A three-helix minibinder against adenylate kinase and related kinase from Paenibacillus

Let me start with a phenylalanine. It sits on a helix of the target, with an aspartate right beside it, and offers a greasy aromatic face in a neighborhood that is otherwise rich in charge. Around it lie leucines, a valine and an isoleucine; further out come arginines, a lysine and more acids. A binder for this site therefore had to satisfy both oily and charged surfaces.

The target was adenylate kinase and related kinase from Paenibacillus, and the chain shown may be only one domain of it. The binder was a 70-residue protein of three helices. The structures were computed, and each effect was judged by comparing how a structure prediction model scored the interfaces; nothing was measured.

Target sequence: MITQFIQDMYEQLERELPEQAGIQLSADLHNIRLQDMAVRLHHVEMAHKERLALLGCYALVLLSLRIHDQLPTDPATAGRSVLDGDFIMSFYLQFALRHGFIDLIAELAPVIKQVQLKRAEQKLADEANIHKQTIKFIAKRYKKLYPLTQTFKQVTYDVV
Starting binder sequence: MTLEEYIKIRKEGFKETAKELKEANKEYKDLGLYADFAEDLKERAEKYNLINYKPYREFLEELFKIAEEI

Computed backbone of the complex, before any changes:
């Protein structure tokens, strides 16, 4: 369920990726932060389409930061990887705008900048701050599902 | 594919994003999102010594020019 949801999100990103990008998104179905965010998105009242889009935004930010953090040592390919990371961040902005998440862009911009500045200074950059800020965003924008909705199966058995 | 060819391909995508950000930023009263994005690209280009590569410099100049065209 969660793995299929993450896979569906990557398929949506691939469908919306500009033709001229020439980038293959590397799906990381087992990324711990991505898995955690996918679970959290199912504990709030959201349309499924919004869950896919918000997870997509988060995944693109993580991917961009990861590409910049893991540059090849070969100088001839490092420049391309820098551009790939920058393009993924550009696509995040585009994707977020198209899916009604400009408020997410505003919410994450300061913490993304902070991470980028620390990396430019060769300090450890902590993606956890982006994760925390995204959780705060979700809590501000959406209502939580109550635990009793998770006992739906138990209610069904009682009626029989 | 050479780095110059790669920059050319990426430039078209960045310009498309810039246009969408200009339209969206009218509601949010700033070019700041786009200008901040362009400045981030410049900072990374300086860190990785791409700013001294003419095709990359010209690419950045186009991005900053778009930010000024309001």

That phenylalanine was Phe87 of the target. In the starting model, Phe14 on binder helix 1 lay against it, while Arg10 paired with target Asp84 and Arg44, on binder helix 2, paired with target Asp86. This design was the first current lead, and each mutant was built on the lead of its moment.

When E12K and Y28N were introduced together into the current lead, predicted binding to the target was weakened. Glu12, on helix 1, had made no lasting contact with the target. Tyr28, in the loop after that helix, had rested on target Ile102. The mutant's pose was too uncertain to read new contacts from, but a small polar asparagine probably suited Ile102 less well than an aromatic ring. The lead stayed as it was.

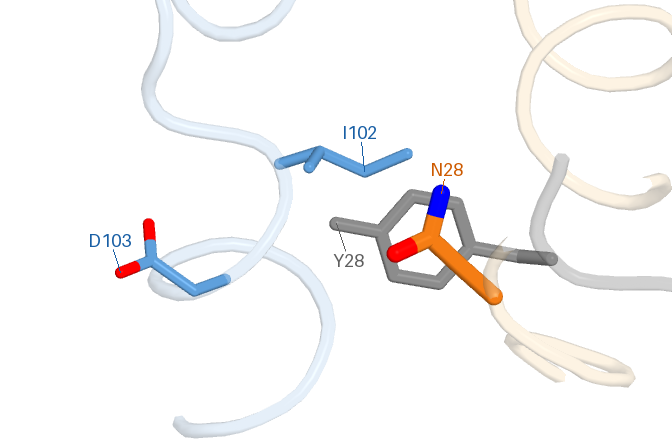
Close-up of Y28N, with the old side chain in gray, the new one in orange, and target residues Ile102 and Asp103 in blue. Here and below, any dashes link polar atoms that lie close in one sampled model; only those that persist from model to model count as bonds in the text.

With Y6I, I9E and E27K in place, predicted binding rose. All three positions were on helix 1. Tyr6 had touched target Arg80, Leu83 and Asp84, with a hydrogen bond to Asp84; Ile6 kept only Arg80 and Leu83. Residue 9 had little more than grazed Gln20 and Ala21, and as glutamate it still met Gln20 only lightly. Residue 27 touched nothing before or after. Thr17 gained a hydrogen bond to the backbone of target Ser90. Isoleucine may simply have suited Leu83, but the three mutations could not be separated. All three were carried forward.

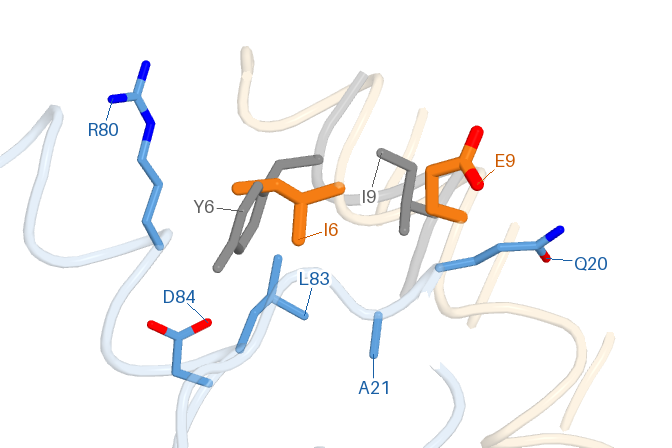
Close-up of Y6I and I9E, with target residues Gln20, Ala21, Arg80, Leu83 and Asp84.

Against the current lead, T2L, E43K and L50M together were predicted to leave the binder a poorer one. Thr2, near the start of the chain, lost its faint touch on target Arg80. Met50, in the loop between helices 2 and 3, reached Gly79 and Leu83 as well as the Val82 that leucine had covered. On helix 2, Glu43 had formed a salt bridge with target Lys113; lysine there could not, and neighboring Asp40 lost its own bridge to Lys113 too. Like charges probably hurt, though the mutant did not isolate E43K. None of the three was kept.

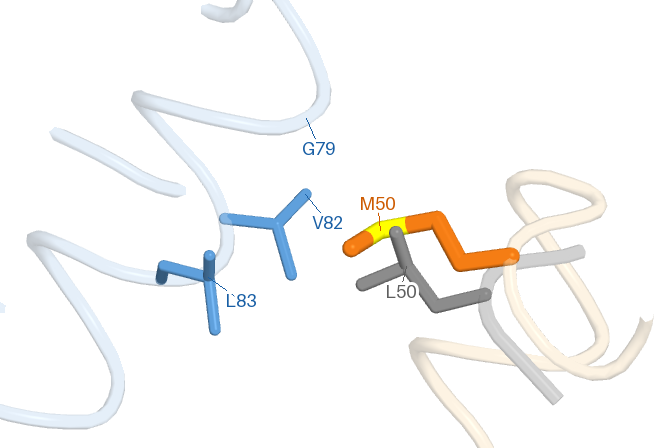
Close-up of L50M, with target residues Gly79, Val82 and Leu83.

When F14K and E20Q were introduced into the current lead, predicted binding was greatly weakened. Both lay on helix 1. Phe14 had covered target Asp86, Phe87 and Ser90, and Glu20 had held a salt bridge with target Arg98. No trustworthy pose came back for the mutant. Lysine brought no aromatic ring to Phe87, and neutral glutamine had no charge to offer Arg98, so either loss may have contributed. The lead was unchanged.

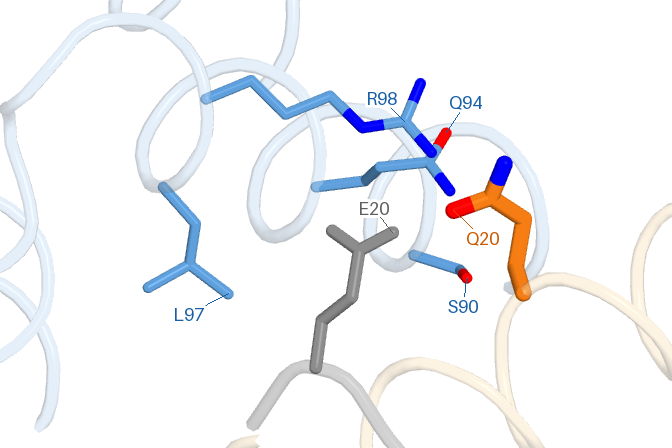
Close-up of E20Q, the mutant laid onto the earlier design's pose, with target residues Ser90, Gln94, Leu97 and Arg98.

With R44M in place, predicted binding fell. This was a single mutation, so its effect could be read directly. Arg44, on helix 2, had lain against target His68, Val82 and Asp86 and formed a salt bridge with Asp86. Met44 kept only His68, while Leu3 picked up Gly79 elsewhere. The likely cost was the positive charge that had answered Asp86. Arginine stayed.

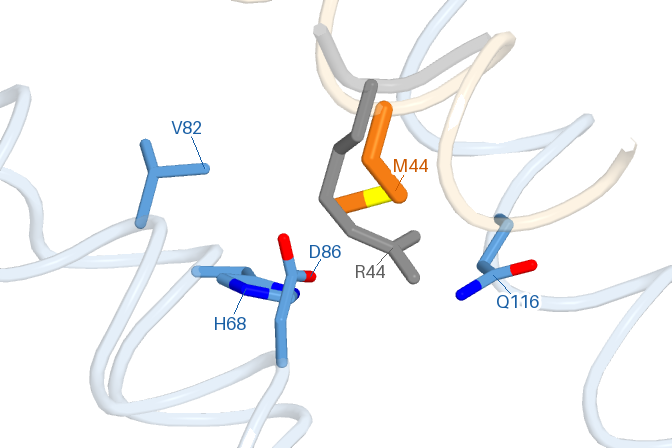
Close-up of R44M, with target residues His68, Val82, Asp86 and Gln116.

Against the current lead, E20I with A35K was predicted to leave a poorer binder. Ile20 settled on target Gln94 and Leu97 but gave up the salt bridge with Arg98. Glu16 lost its bridge to Arg98 as well, and Leu21 and Leu31 lost their contacts with Leu97 and Ile102. New hydrogen bonds to Gln94, from Thr17 and the backbone of Gly13, did not make up the difference. Residue 35, on helix 2, touched no target residue in either form. The missing negative charge opposite Arg98 was a plausible cause, but two mutations had been made. Neither was adopted.

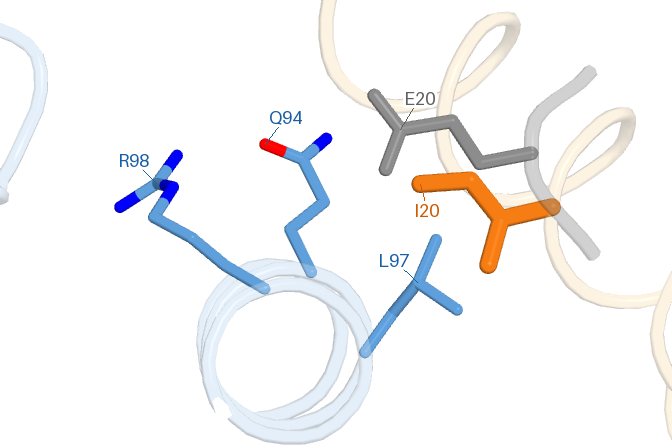
Close-up of E20I, with target residues Gln94, Leu97 and Arg98.

When M1D, L3K and L31R were introduced together, predicted binding was greatly weakened. The backbone of Met1 had made a hydrogen bond to target Arg80, and that was lost. Leu3, at the start of helix 1, had rested on Leu83; Lys3 only skimmed Arg80. Leu31, in the loop before helix 2, had covered Ile102, and Arg31 made no lasting contact. Swapping two oily side chains for charged ones was probably unhelpful, though the shares could not be divided. The lead held.

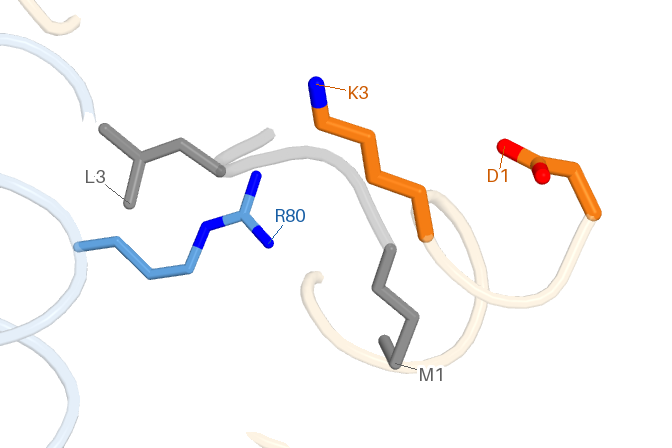
Close-up of L3K and M1D, the old binder laid onto the new pose, with target residue Arg80.

With F64M in place, predicted binding fell. Residue 64, on helix 3, touched no target residue as phenylalanine or as methionine. The one recorded change was at Lys47, which lost its contact with target Ala120. That hardly explained the result, and the cause remained open. Phe64 was retained.

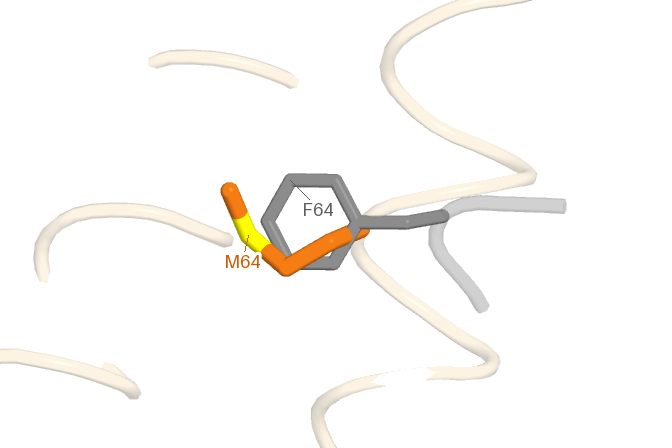
Close-up of F64M, where no target residue is close enough to be drawn.

Against the current lead, T2S and G32H were predicted to leave the binder a better one. Residue 2 gave up its faint contact with Arg80, and residue 32, in the loop between helices 1 and 2, touched nothing before or after. Thr17 traded Leu93 for Gln94, Glu20 gained Gln94, and Leu33 lost Ile105. These small shifts did not account for the gain. Both mutations joined the lead.

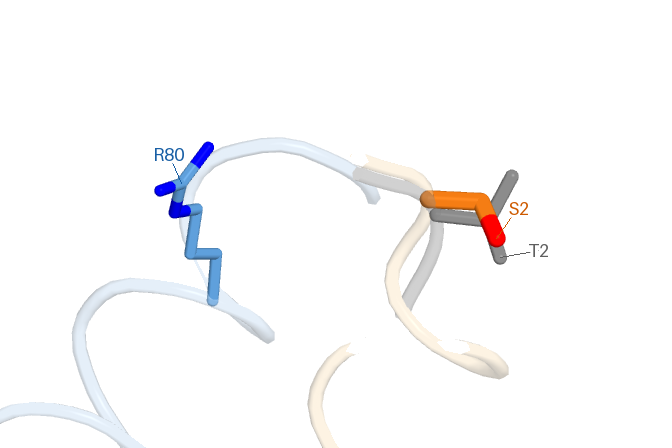
Close-up of T2S, with target residue Arg80.

When Y48M was introduced into the current lead, predicted binding was greatly weakened. Tyr48, on helix 2, had covered target Leu71 and Val82. Met48 left both and lay on Ala120 instead. Ile6 and Phe14 also lost Leu83, and Glu16 lost a hydrogen bond to Gln94, despite new contacts at Ala24, Phe37 and Asp40. With only one mutation made, the loss of the aromatic ring was the likeliest cause. Tyrosine stayed.

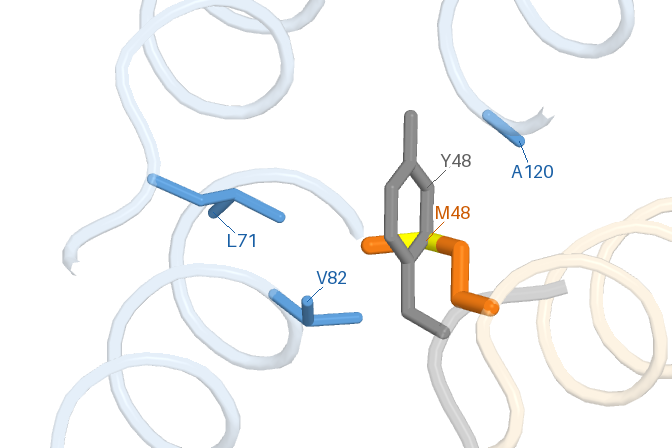
Close-up of Y48M, the old binder laid onto the new pose, with target residues Leu71, Val82 and Ala120.

With T17N and L41K in place, predicted binding fell sharply. Thr17, midway along helix 1, had hydrogen-bonded to both the backbone and the side chain of target Ser90 and had also touched Gln94. Leu41, on helix 2, had lain against Asp86. The new pose was unreliable. Lysine's charge was opposite to that of Asp86, so simple repulsion there offered no explanation, and the two mutations could not be told apart. Neither went forward.

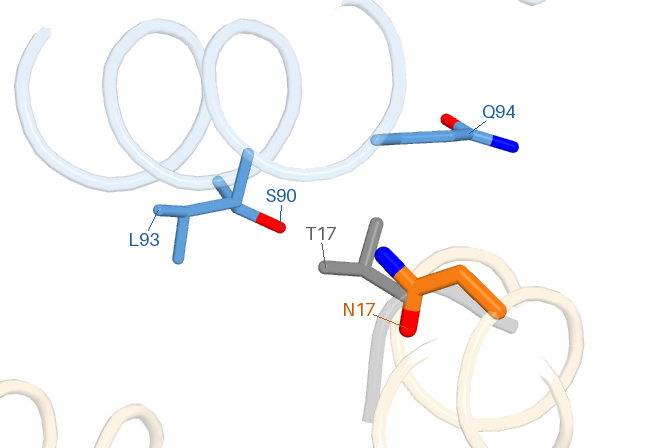
Close-up of T17N, with target residues Ser90, Leu93 and Gln94.

Against the current lead, F14L, L33E and D40E were predicted to leave a much poorer binder. Phe14 had covered Leu83, Asp86, Phe87 and Ser90; Leu33, on helix 2, had rested on Ile102; Asp40 had bridged to Lys113. Again no dependable pose emerged. Leucine was oily but not aromatic, and glutamate put a charge near Ile102, so both were suspects, whereas D40E at least preserved the negative charge. All three were dropped.

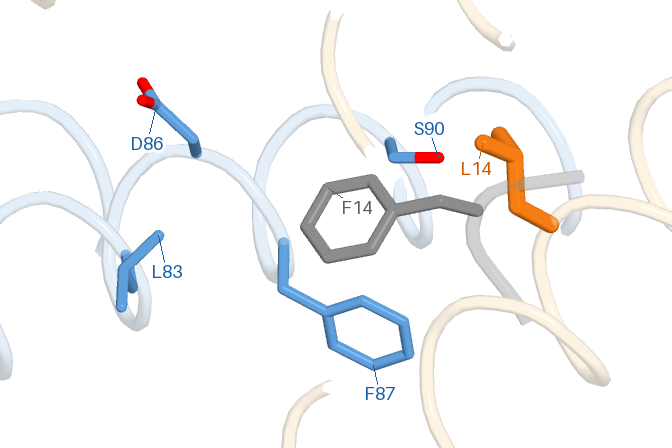
Close-up of F14L, with target residues Leu83, Asp86, Phe87 and Ser90.

When E16R and D40K were introduced, predicted binding was greatly weakened. Glu16, on helix 1, had paired with target Arg98 and hydrogen-bonded to Gln94, and Asp40 had paired with Lys113. Both mutations set positive charge against positive charge, which probably explained much of the loss, although the pose was too uncertain to show it. The acids remained.

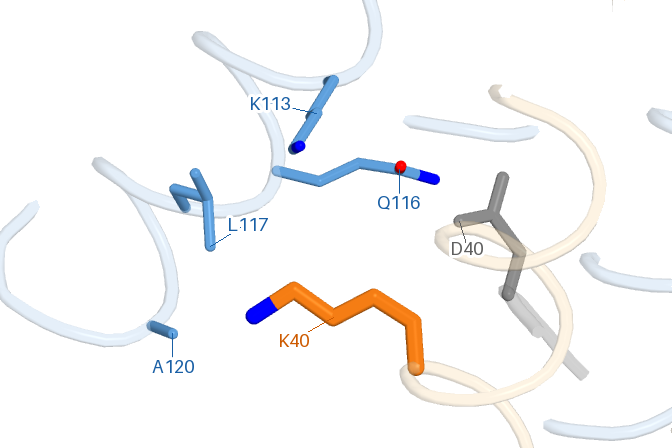
Close-up of D40K, with target residues Lys113, Gln116, Leu117 and Ala120.

With A35K in place, this time alone, predicted binding rose. Residue 35 still touched no target residue, and the only recorded shift was that Glu20 lost its packing against Gln94. The contacts gave no reason for the gain. It did make E20I the likelier culprit in the earlier pair, although the lead had changed in between. Lys35 was carried forward.

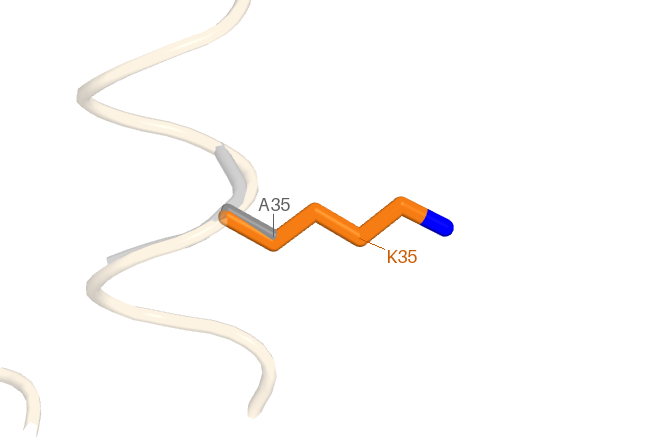
Close-up of A35K, where no target residue is close enough to be drawn.

Against the current lead, K11I and I70L were predicted to leave a better binder. Residue 11, on helix 1, and residue 70, at the chain's end, both stayed clear of the target. Elsewhere, Arg10 and Leu50 gained Leu83 and Thr17 regained Leu93, while Glu16 lost its hydrogen bond to Gln94. Why two distant mutations should have helped was not evident. Both were kept.

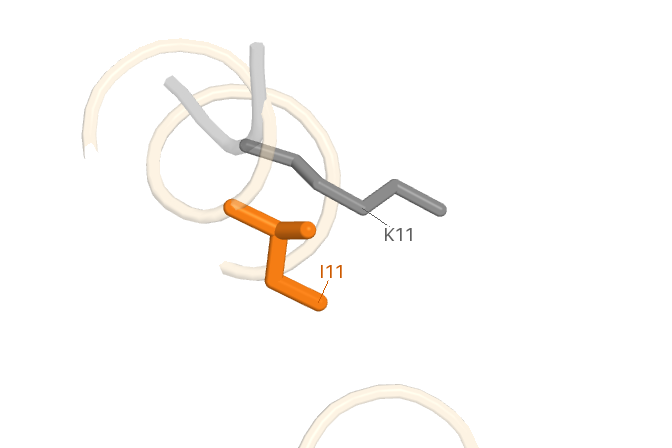
Close-up of K11I, where no target residue is close enough to be drawn.

When E9K and Y56F were introduced into the current lead, predicted binding was greatly weakened. Lys9 made fuller contact with Gln20 than glutamate had, and Phe56, on helix 3, stayed on Leu83 just as tyrosine had. The losses were elsewhere: Arg10 left Leu83, Phe14 left Asp86, and Thr17 lost its hydrogen bond to the Ser90 backbone. What set off those shifts was unclear. Neither mutation was adopted.

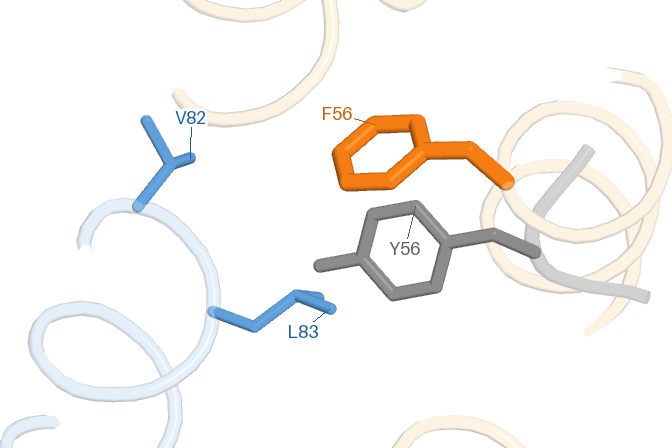
Close-up of Y56F, the old binder laid onto the new pose, with target residues Val82 and Leu83.

That was the last mutant, so the best design overall was the lead carrying Y6I, I9E, E27K, T2S, G32H, A35K, K11I and I70L. It was predicted to bind far better than the starting design.

Final binder sequence: MSLEEIIKERIEGFKETAKELKEANKKYKDLHLYKDFAEDLKERAEKYNLINYKPYREFLEELFKIAEEL

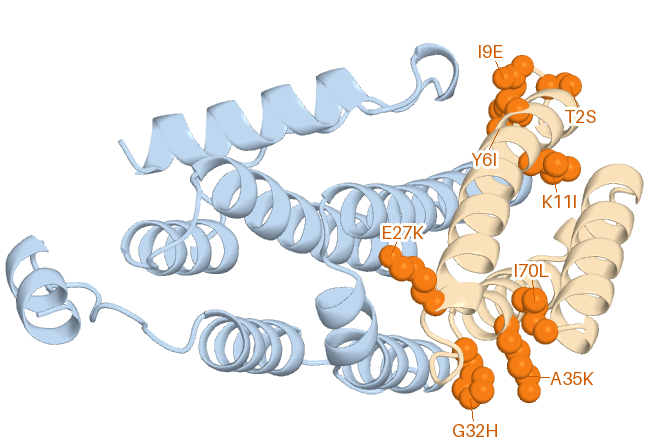
The whole final complex, with the target in pale blue, the binder in pale orange, and side chains that differ from the start shown as orange spheres.

So what did this target want, as far as the predictions go? They favored an aromatic side chain at binder position 14, over target Phe87: lysine and leucine both fared badly there, though always in company. They favored tyrosine at 48, over Leu71 and Val82, and arginine at 44, facing Asp86. Those two lessons were the firmest, because each came from a single mutation.

Acids were favored at 16 and 20, facing Arg98, and at 43, facing Lys113, with the caution that every test there was a combination. Asp40 looked useful for the same reason, but in the final model it sat near Asp86, a like charge, so its role was less settled. Thr17 suited Ser90, and oily or aromatic side chains at 28, 31 and 33 suited Ile102, again on combined evidence. Position 6 accepted isoleucine beside Leu83.

The things to avoid were positive charge facing Arg98 or Lys113, and polar or charged replacements over Ile102. Away from the contacts, the predictions were harder to read: changes at 11, 35 and 70 came with gains, while F64M came with a loss. Positions that never touch the target still deserved testing.